# Editing a nanobody against a PqqA binding protein

The target is a bacterial PqqA binding protein, or possibly one domain of it. The site of interest spans helices, strands and connecting loops, and it mixes hydrophobic side chains with polar groups.

Target sequence: MHDNDIPAIAPLYRFQWEEAQNCYVLLYPEGMIKLNLSAGEILEHCNGKLNINAIIALLQQKYPQANLANDVREFLETAHNNGWLSTEN

The binder is a nanobody of 117 residues, whose recognition loops are called CDR1, CDR2 and CDR3.

Starting sequence: EVQLVESGGGLVQPGRSLTLSCAASGFSAFFYTTGWYRQAPGKQRELVAAIDGDRTKYADSVKGRFTISRDNAKNSIYLQMNSLRPEDTALYYCAARGYSGLSKIYWGQGTQVTVSS

A model of the two together, with the target as the first chain:
């Protein structure tokens, strides 16, 4: 994936907060994938409207003490390889 | 390669405090779920505390006495243990899991904490 790519949750999956599990999840027909808080915060911005640079900038504004760019790119690459994301660009 | 190196264990008297440290490499401690587990002789390994982003979680038996924290600049996780009791005696492990429940759990070698008069 490249910084100008615009990620969105792939059609097979539903991304949501799951109150009973107290965590973010990806739901699909055969099950559920529990996500940690950091993964969920990144995926909240994977809405088909923001490129990866914009996602990094928003998260960096929220966590100014952390250097997040490489971690966000690494997560998005992993999520794309897992089939959780689709891209247009 | 993911590595976790614990330190700070030892022998302490009941009621005293001890700080455990875990130096992490090969991943960002901010983005992974990290934490501390312990295993007393003859018992199963149990969660003590975990940190995930800005969110912390504690076992009921340690709430109010133990505090987990993270130093992002040092990529390190800490467990402050106050008001130690003999039942806190255990081998303490640092652990890390990546972004999802499908991710592998990585374990340190453990550091012994012994609380005894």
């Amino acid at each position: 994936m490249h910084d100008n790519d615009i990620p969105a949750i792939a059609p097979l999956y539903r991304f949501q907060w799951e109150e009973a599990q107290n965590c973010y999840v990806l739901l699909y027909p055969e099950g559920m994938i529990k996500l940690n808080l950091s993964a969920g915060e990144i995926l909240e911005h994977c809405n088909g409207k923001l490129n990866i640079n914009a996602i990094i900038a928003l998260l960096q504004q929220k966590y100014p003490q952390a250097n997040l760019a490489n971690d966000v790119r690494e997560f998005l690459e992993t999520a794309h390889n897992n089939g959780w994301l689709s891209t247009e660009n | 390669e993911v590595q976790l190196v614990e330190s700070g264990g030892g022998l302490v008297q009941p009621g005293r405090s001890l700080t455990l440290s875990c130096a992490a490499s090969g991943f960002s401690a901010f983005f992974y779920t990290t934490g501390w587990y312990r295993q007393a002789p003859g018992k199963q390994r149990e969660l003590v505390a975990a940190i995930d982003g800005d969110r912390t979680k504690y076992a009921d038996s340690v709430k109010g006495r133990f505090t987990i924290s993270r130093d992002n600049a040092k990529n390190s996780i800490y467990l402050q243990m106050n008001s130690l009791r003999p039942e806190d005696t255990a081998l303490y492990y640092c652990a890390a899991r990546g972004y999802s429940g499908l991710s592998k759990i990585y374990w340190g070698q453990g550091t012994q904490v012994t609380v005894s008069s």

Residues are numbered sequentially along each chain, without an antibody numbering scheme. All structures here are computed predictions, and the effect of each edit is calculated at the modelled interface, not measured.

At the start, CDR1 lies against the target's Ser38, Tyr63, Leu68 and Asp71. CDR2 meets target Asn22, Asn36 and Leu37, while CDR3 pairs its backbone with those of target Lys34 and Asn36. Each candidate is made from the best design so far, called the parent, and is compared with it.

## Serine in place of Gly101

Serine in place of Gly101, in CDR3, is predicted to boost binding. Glycine forms a backbone-to-backbone hydrogen bond with target Lys34. Serine keeps that bond, adds one from its hydroxyl to the Lys34 backbone, and rests against the same residue. In this parent, a small polar side chain plausibly reinforces the backbone pairing. The edit is carried forward.

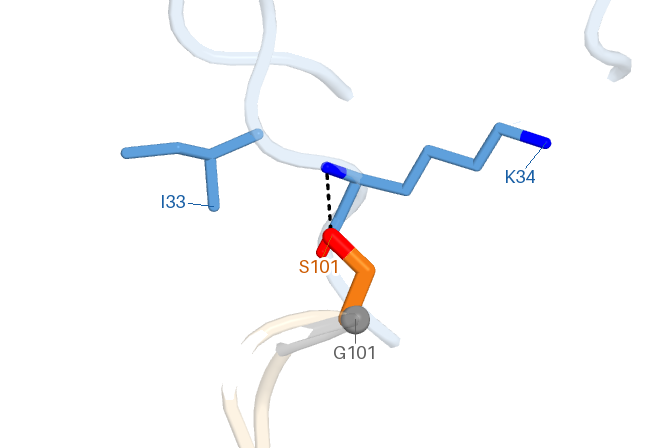
Serine in place of Gly101 beside target Ile33 and Lys34, with the old residue in gray, the new one in orange and the target's residues in blue. In every panel, a dashed line is a polar contact in that particular model; some don't hold up in repeat predictions, and the text doesn't count them.

## Lysine in place of Ser101

With lysine in place of Ser101, the predicted effect is strongly negative. Backbone pairing and packing with target Lys34 survive, but the hydroxyl's hydrogen bond is gone, and the binder's Leu102 loses its contact with target Ile33. A long, positively charged side chain may sit poorly beside another lysine and unsettle the loop. The parent keeps serine.

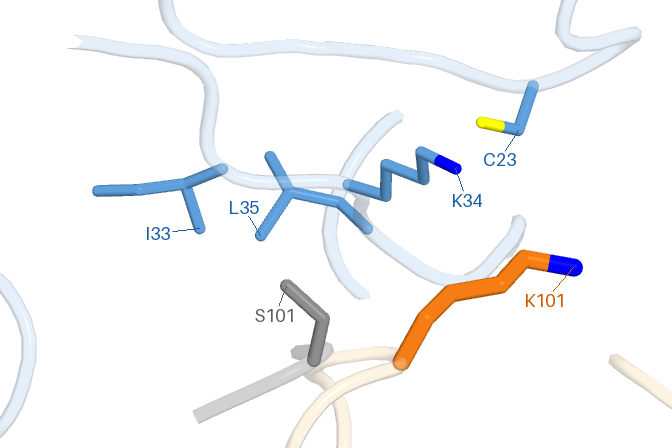
Lysine in place of Ser101, with target Cys23, Ile33, Lys34 and Leu35.

## Tryptophan in place of Leu102

Tryptophan in place of Leu102, in CDR3, is predicted to be neutral. Leucine lies against target Ile33, and the larger indole ring also reaches target Asn82 and Trp84. In CDR1, however, Phe30 loses its backbone hydrogen bond to target Ser38, and Phe31 parts from target Ile42. The local gain may be offset by these more distant losses, and leucine stays.

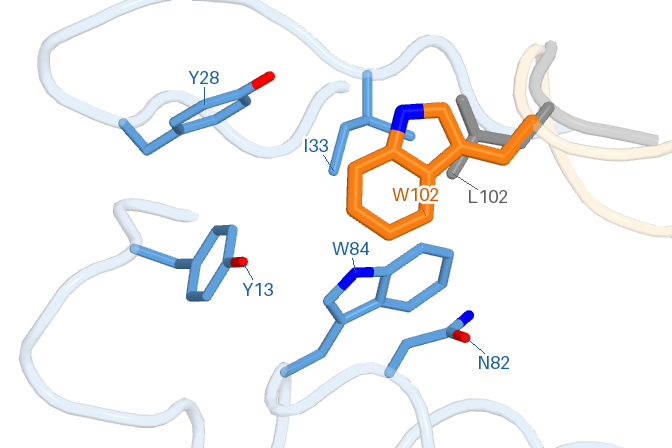
Tryptophan in place of Leu102, among target residues including Ile33, Asn82 and Trp84.

## Phenylalanine in place of Asp52, threonine in place of Tyr99

This candidate has phenylalanine in place of Asp52 in CDR2 and threonine in place of Tyr99 in CDR3, and the pair is predicted to diminish binding greatly. In the parent, Asp52 contacts target Asn36 and Leu37 and hydrogen-bonds to the Leu37 backbone. Tyr99 pairs its backbone with target Asn36 and leans on target Ala39 and Phe75.

The edited nanobody cannot be placed reliably on the target, so its contacts are unknown. Phenylalanine cannot reproduce aspartate's hydrogen bond, and threonine is far smaller than tyrosine, so either edit or both could be responsible. Neither is kept.

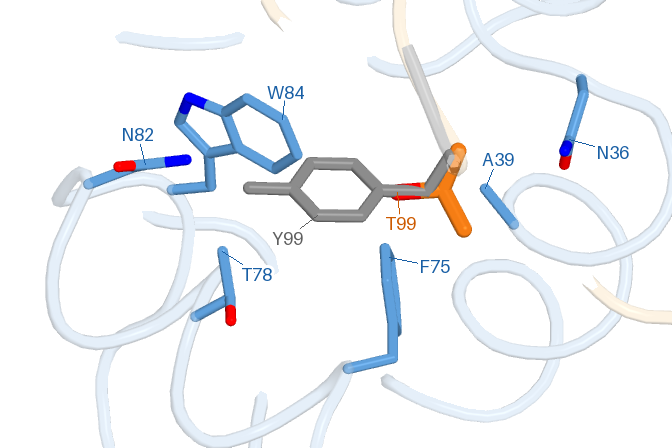
Threonine in place of Tyr99, with target residues including Asn36, Ala39 and Phe75.

## Isoleucine in place of Thr33, valine in place of Gly98

Isoleucine in place of Thr33 in CDR1, together with valine in place of Gly98 in CDR3, is predicted to be highly deleterious. Both original residues face target Asn36: Thr33 hydrogen-bonds to it, and Gly98 grazes it. This candidate also has no trustworthy modelled arrangement. Branched hydrophobic groups might crowd the polar asparagine, but the effects of the two edits cannot be separated. The parent stands.

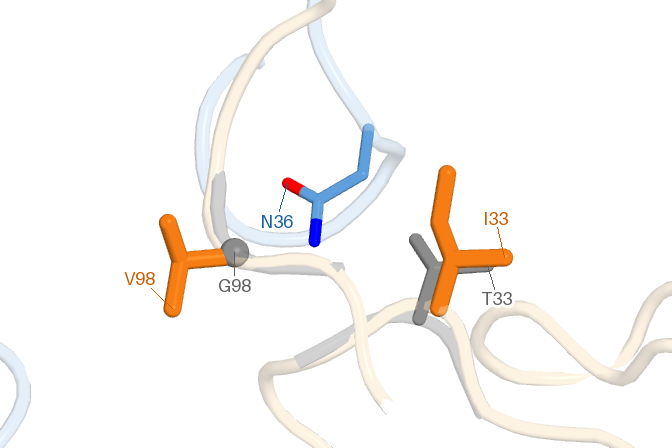
Isoleucine in place of Thr33 and valine in place of Gly98, near target Asn36.

## Phenylalanine in place of Arg55, tyrosine in place of Ser100

For phenylalanine in place of Arg55 in CDR2 and tyrosine in place of Ser100 in CDR3, the predicted effect is large and negative. Arginine's hydrogen bond to the backbone of target Asn22 gives way to a contact between phenylalanine and target Leu37. Ser100 only brushes target Ile33, Lys34, Leu35 and Trp84, whereas tyrosine presses against Ile33, Leu35 and Trp84.

Nearby in the binder, Tyr99 gains a hydrogen bond to the backbone of target Asp71, while Leu102 comes away from target Ile33. The new tyrosine may compete with Leu102 for space, though the contacts do not clearly explain so large a drop. Both edits are discarded.

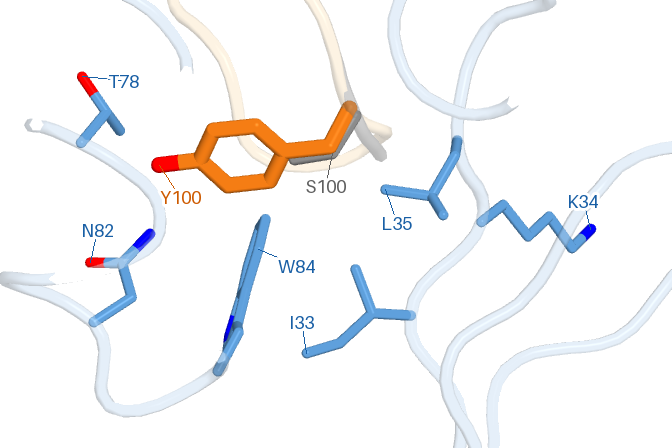
Tyrosine in place of Ser100, with target residues including Ile33, Leu35 and Trp84.

## Serine in place of Gly53

Predicted binding is essentially unchanged by serine in place of Gly53, in CDR2. Glycine skims target Leu37 and Ser38, and serine makes firmer contact with Leu37. Its hydroxyl finds no partner on the target, which may be why it adds so little. The parent retains glycine.

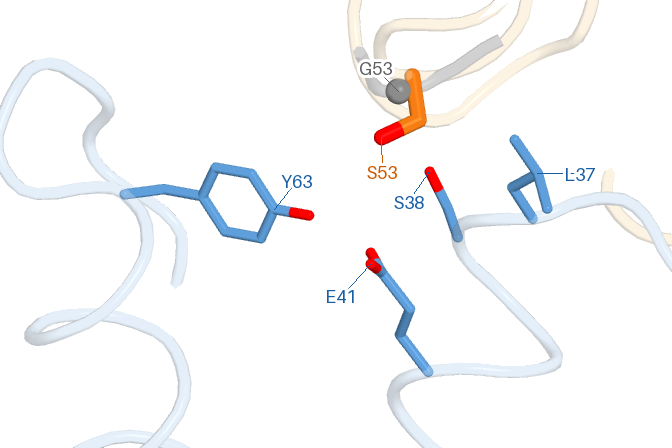
Serine in place of Gly53, with target Leu37, Ser38, Glu41 and Tyr63.

## Alanine in place of Phe30, methionine in place of Phe31

Alanine in place of Phe30 and methionine in place of Phe31, both in CDR1, are together predicted to be beneficial. Phe30 lies against target Tyr63 and Leu68, with a backbone hydrogen bond to Ser38. Alanine makes only glancing contact with target Ser38 and Ala66.

Met31 preserves what Phe31 does in the parent, bonding through its backbone to target Asn36 and contacting Ser38, Ile42 and Asp71. It also reaches target Leu68 and forms a backbone hydrogen bond to Ser38. In CDR3, Tyr99 gains a hydrogen bond to the backbone of target Asp71.

Exchanging adjacent rigid rings for a small residue and a flexible one may let the loop settle more comfortably. Neither edit can be credited alone, and both are carried forward.

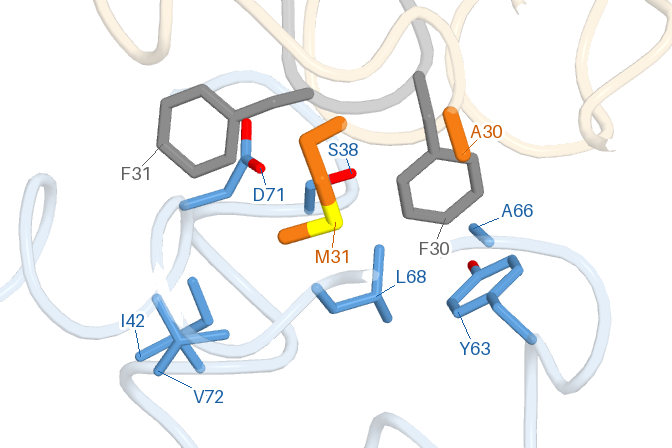
Alanine in place of Phe30 and methionine in place of Phe31, with target residues including Ser38, Ile42, Tyr63, Leu68 and Asp71.

## Proline in place of Phe27

Proline in place of Phe27, in CDR1, is predicted to diminish binding sharply. Either residue makes only faint contact with target Asp71. Elsewhere, the binder's Thr33 loses its hydrogen bond to target Asn36, and framework Asn72 comes against target Ala66. The cause is probably indirect: a phenylalanine here often supports the fold of CDR1, whereas proline restricts the backbone and removes its amide hydrogen. Phe27 stays.

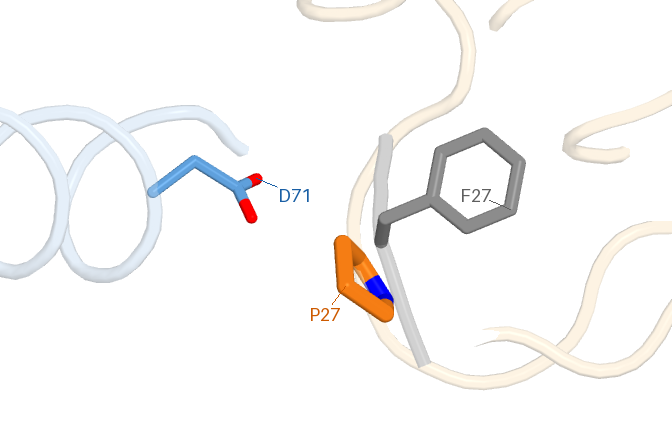
Proline in place of Phe27, near target Asp71.

## Glutamine in place of Thr33

The predicted effect of glutamine in place of Thr33, in CDR1, is negligible. Threonine's hydrogen bond to target Asn36 dwindles to a light touch, while framework Ala73 gains contact with target Gln65. Either the bond contributes little or the new contact compensates for it. The edit is not adopted.

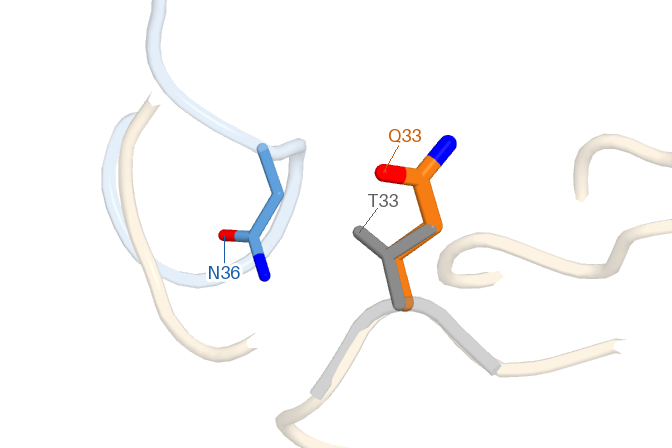
Glutamine in place of Thr33, beside target Asn36.

## Proline in place of Asp52

In CDR2, proline in place of Asp52 is predicted to be deleterious. Aspartate sits against target Asn36 and Leu37 and bonds to the Leu37 backbone, but proline holds no consistent contact. The binder's Thr33 also loses its bond to target Asn36, and Arg55 lets go of target Asn22 and Leu37. Aspartate may help position its neighbours, or proline may distort the loop. The parent is unchanged.

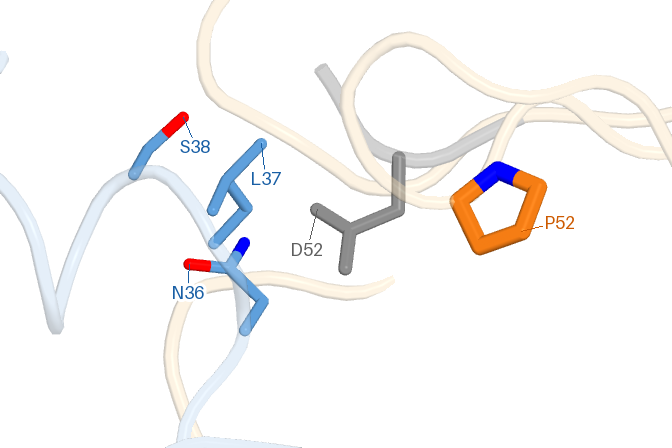
Proline in place of Asp52, with target Asn36, Leu37 and Ser38.

## Phenylalanine in place of Tyr99

With phenylalanine in place of Tyr99, in CDR3, the predicted effect is positive. Removing the hydroxyl gives up the hydrogen bond to the backbone of target Asp71. The residue still pairs with target Asn36 and contacts Ser38, Ala39 and Phe75, and it now lies against Ile42 and Asp71 as well.

Other binder residues also gain contacts: Ser28 with target Leu68, Met31 with target Tyr63, and Asn72 with target Ala66. A plain aromatic ring seems to fit this largely hydrophobic patch better than one with a polar tip. This candidate becomes the parent.

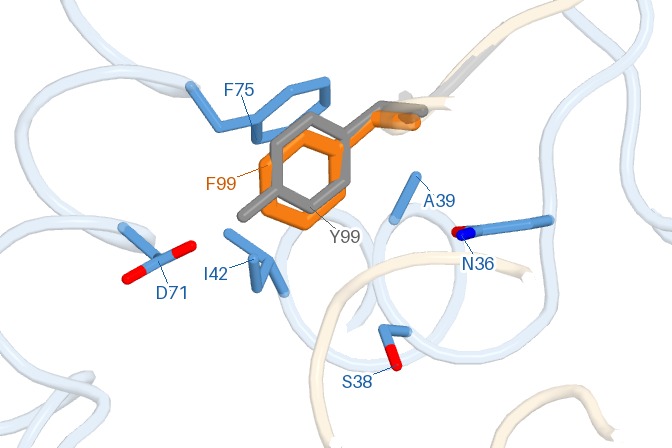
Phenylalanine in place of Tyr99, with target Asn36, Ser38, Ala39, Ile42, Asp71 and Phe75.

## Glycine in place of Ser28, leucine in place of Phe99

Combining glycine in place of Ser28 in CDR1 with leucine in place of Phe99 in CDR3 is predicted to diminish binding greatly. Glycine keeps the backbone hydrogen bond to target Asp71 but lacks serine's packing against Leu68 and Asp71. Leucine retains target Asn36, Ala39 and Phe75 as partners, yet falls short of Ser38, Ile42 and Asp71.

The binder's Met31 also loses its bond to target Ser38, and Leu102 its contact with target Trp84. Both edits shrink side chains and probably leave the interface underfilled, though their shares are unknown. Neither is kept.

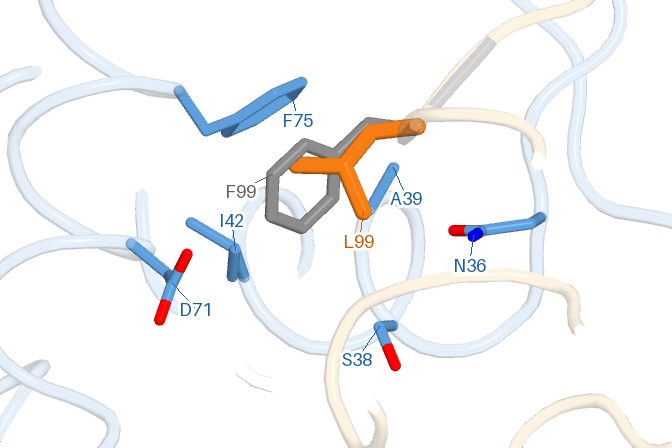
Leucine in place of Phe99, with target Asn36, Ser38, Ala39, Ile42, Asp71 and Phe75.

## Glycine in place of Ser101

Glycine in place of Ser101 restores the starting CDR3 residue and is predicted to be neutral. The hydroxyl's bond to target Lys34 disappears, while the backbone pairing persists. Serine's earlier advantage therefore seems to depend on context, and it may matter less after the edits to CDR1 and position 99. Serine remains in the parent.

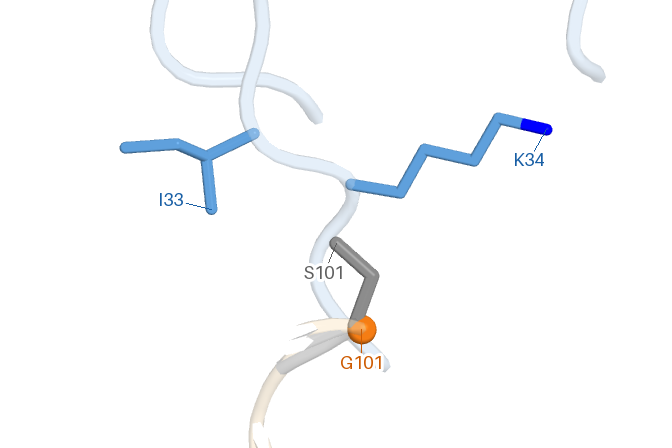
Glycine in place of Ser101, beside target Ile33 and Lys34.

## Glutamate in place of Asp54

Glutamate in place of Asp54, in CDR2, leaves predicted binding about the same. Both acids only graze target Leu37, Lys62 and Tyr63. Despite its longer reach, glutamate forms no salt bridge with Lys62, which suggests that this position is peripheral. Aspartate is retained.

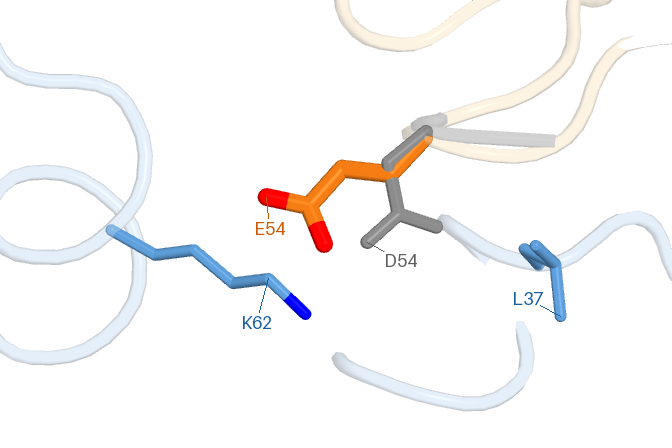
Glutamate in place of Asp54, with target Leu37 and Lys62.

## Methionine in place of Arg55

Methionine in place of Arg55, in CDR2, has no appreciable predicted effect. The hydrogen bond to the backbone of target Asn22 is lost, but contact with target Leu37 continues. Methionine can plausibly stand in for the hydrocarbon part of arginine, implying that the charged tip is dispensable here. The parent keeps arginine.

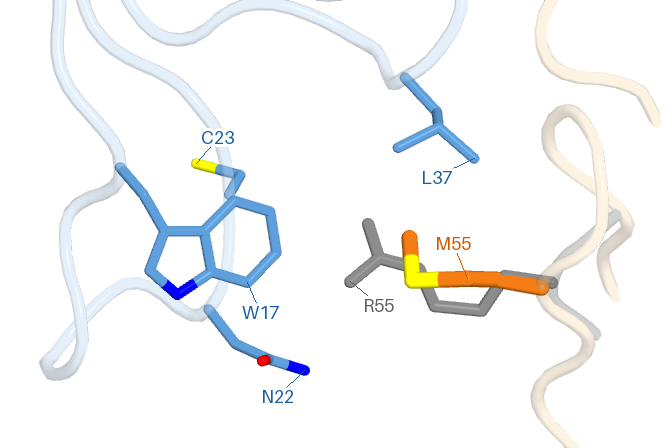
Methionine in place of Arg55, with target Trp17, Asn22, Cys23 and Leu37.

## The final design

The best design overall has alanine in place of Phe30, methionine in place of Phe31, phenylalanine in place of Tyr99 and serine in place of Gly101. Together these edits are predicted to boost binding greatly over the start, and the interface is modelled with confidence. In this complex, the binder's Ala30 contacts target Tyr63 and makes a backbone hydrogen bond to Ser38.

Final sequence: EVQLVESGGGLVQPGRSLTLSCAASGFSAAMYTTGWYRQAPGKQRELVAAIDGDRTKYADSVKGRFTISRDNAKNSIYLQMNSLRPEDTALYYCAARGFSSLSKIYWGQGTQVTVSS

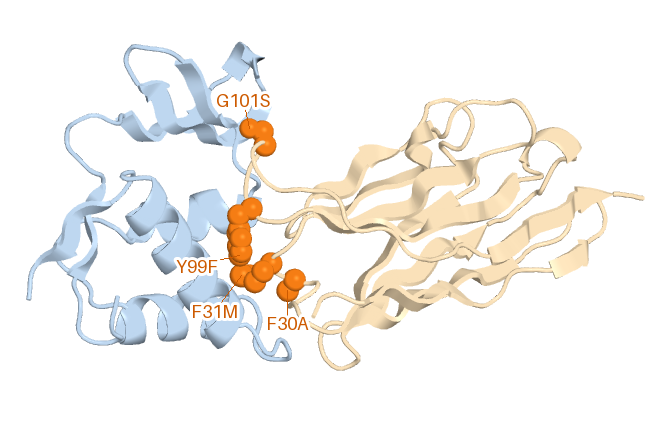
The whole final complex, with the target in pale blue, the binder in pale orange and the side chains that differ from the start as orange spheres.

## What this target wants from a binder

The predictions favor a CDR3 that pairs its backbone with target Lys34 and Asn36 and sets an aromatic ring against target Ala39, Ile42 and Phe75. At binder position 99, phenylalanine is preferred to tyrosine. Position 101 suits a small residue, serine or glycine, and position 102 accepts leucine or tryptophan against target Ile33.

In CDR1, they favor Ala30 and Met31 as a pair, with backbone bonds to target Asn36 and Ser38 and a flexible hydrophobic side chain near target Tyr63 and Leu68. The binder's Ser28 adds contact with target Leu68 and Asp71. In CDR2, they favor Asp52 bonded to the backbone of target Leu37, with arginine or methionine at position 55. Glutamine at binder position 33, serine at 53 and glutamate at 54 are tolerated without gain.

The predictions argue against proline at binder positions 27 and 52, and against lysine at 101. Smaller side chains at 28 and 99, branched hydrophobic ones at 33 and 98, and aromatic rings at 52, 55 and 100 also call for caution, although that evidence comes only from paired edits.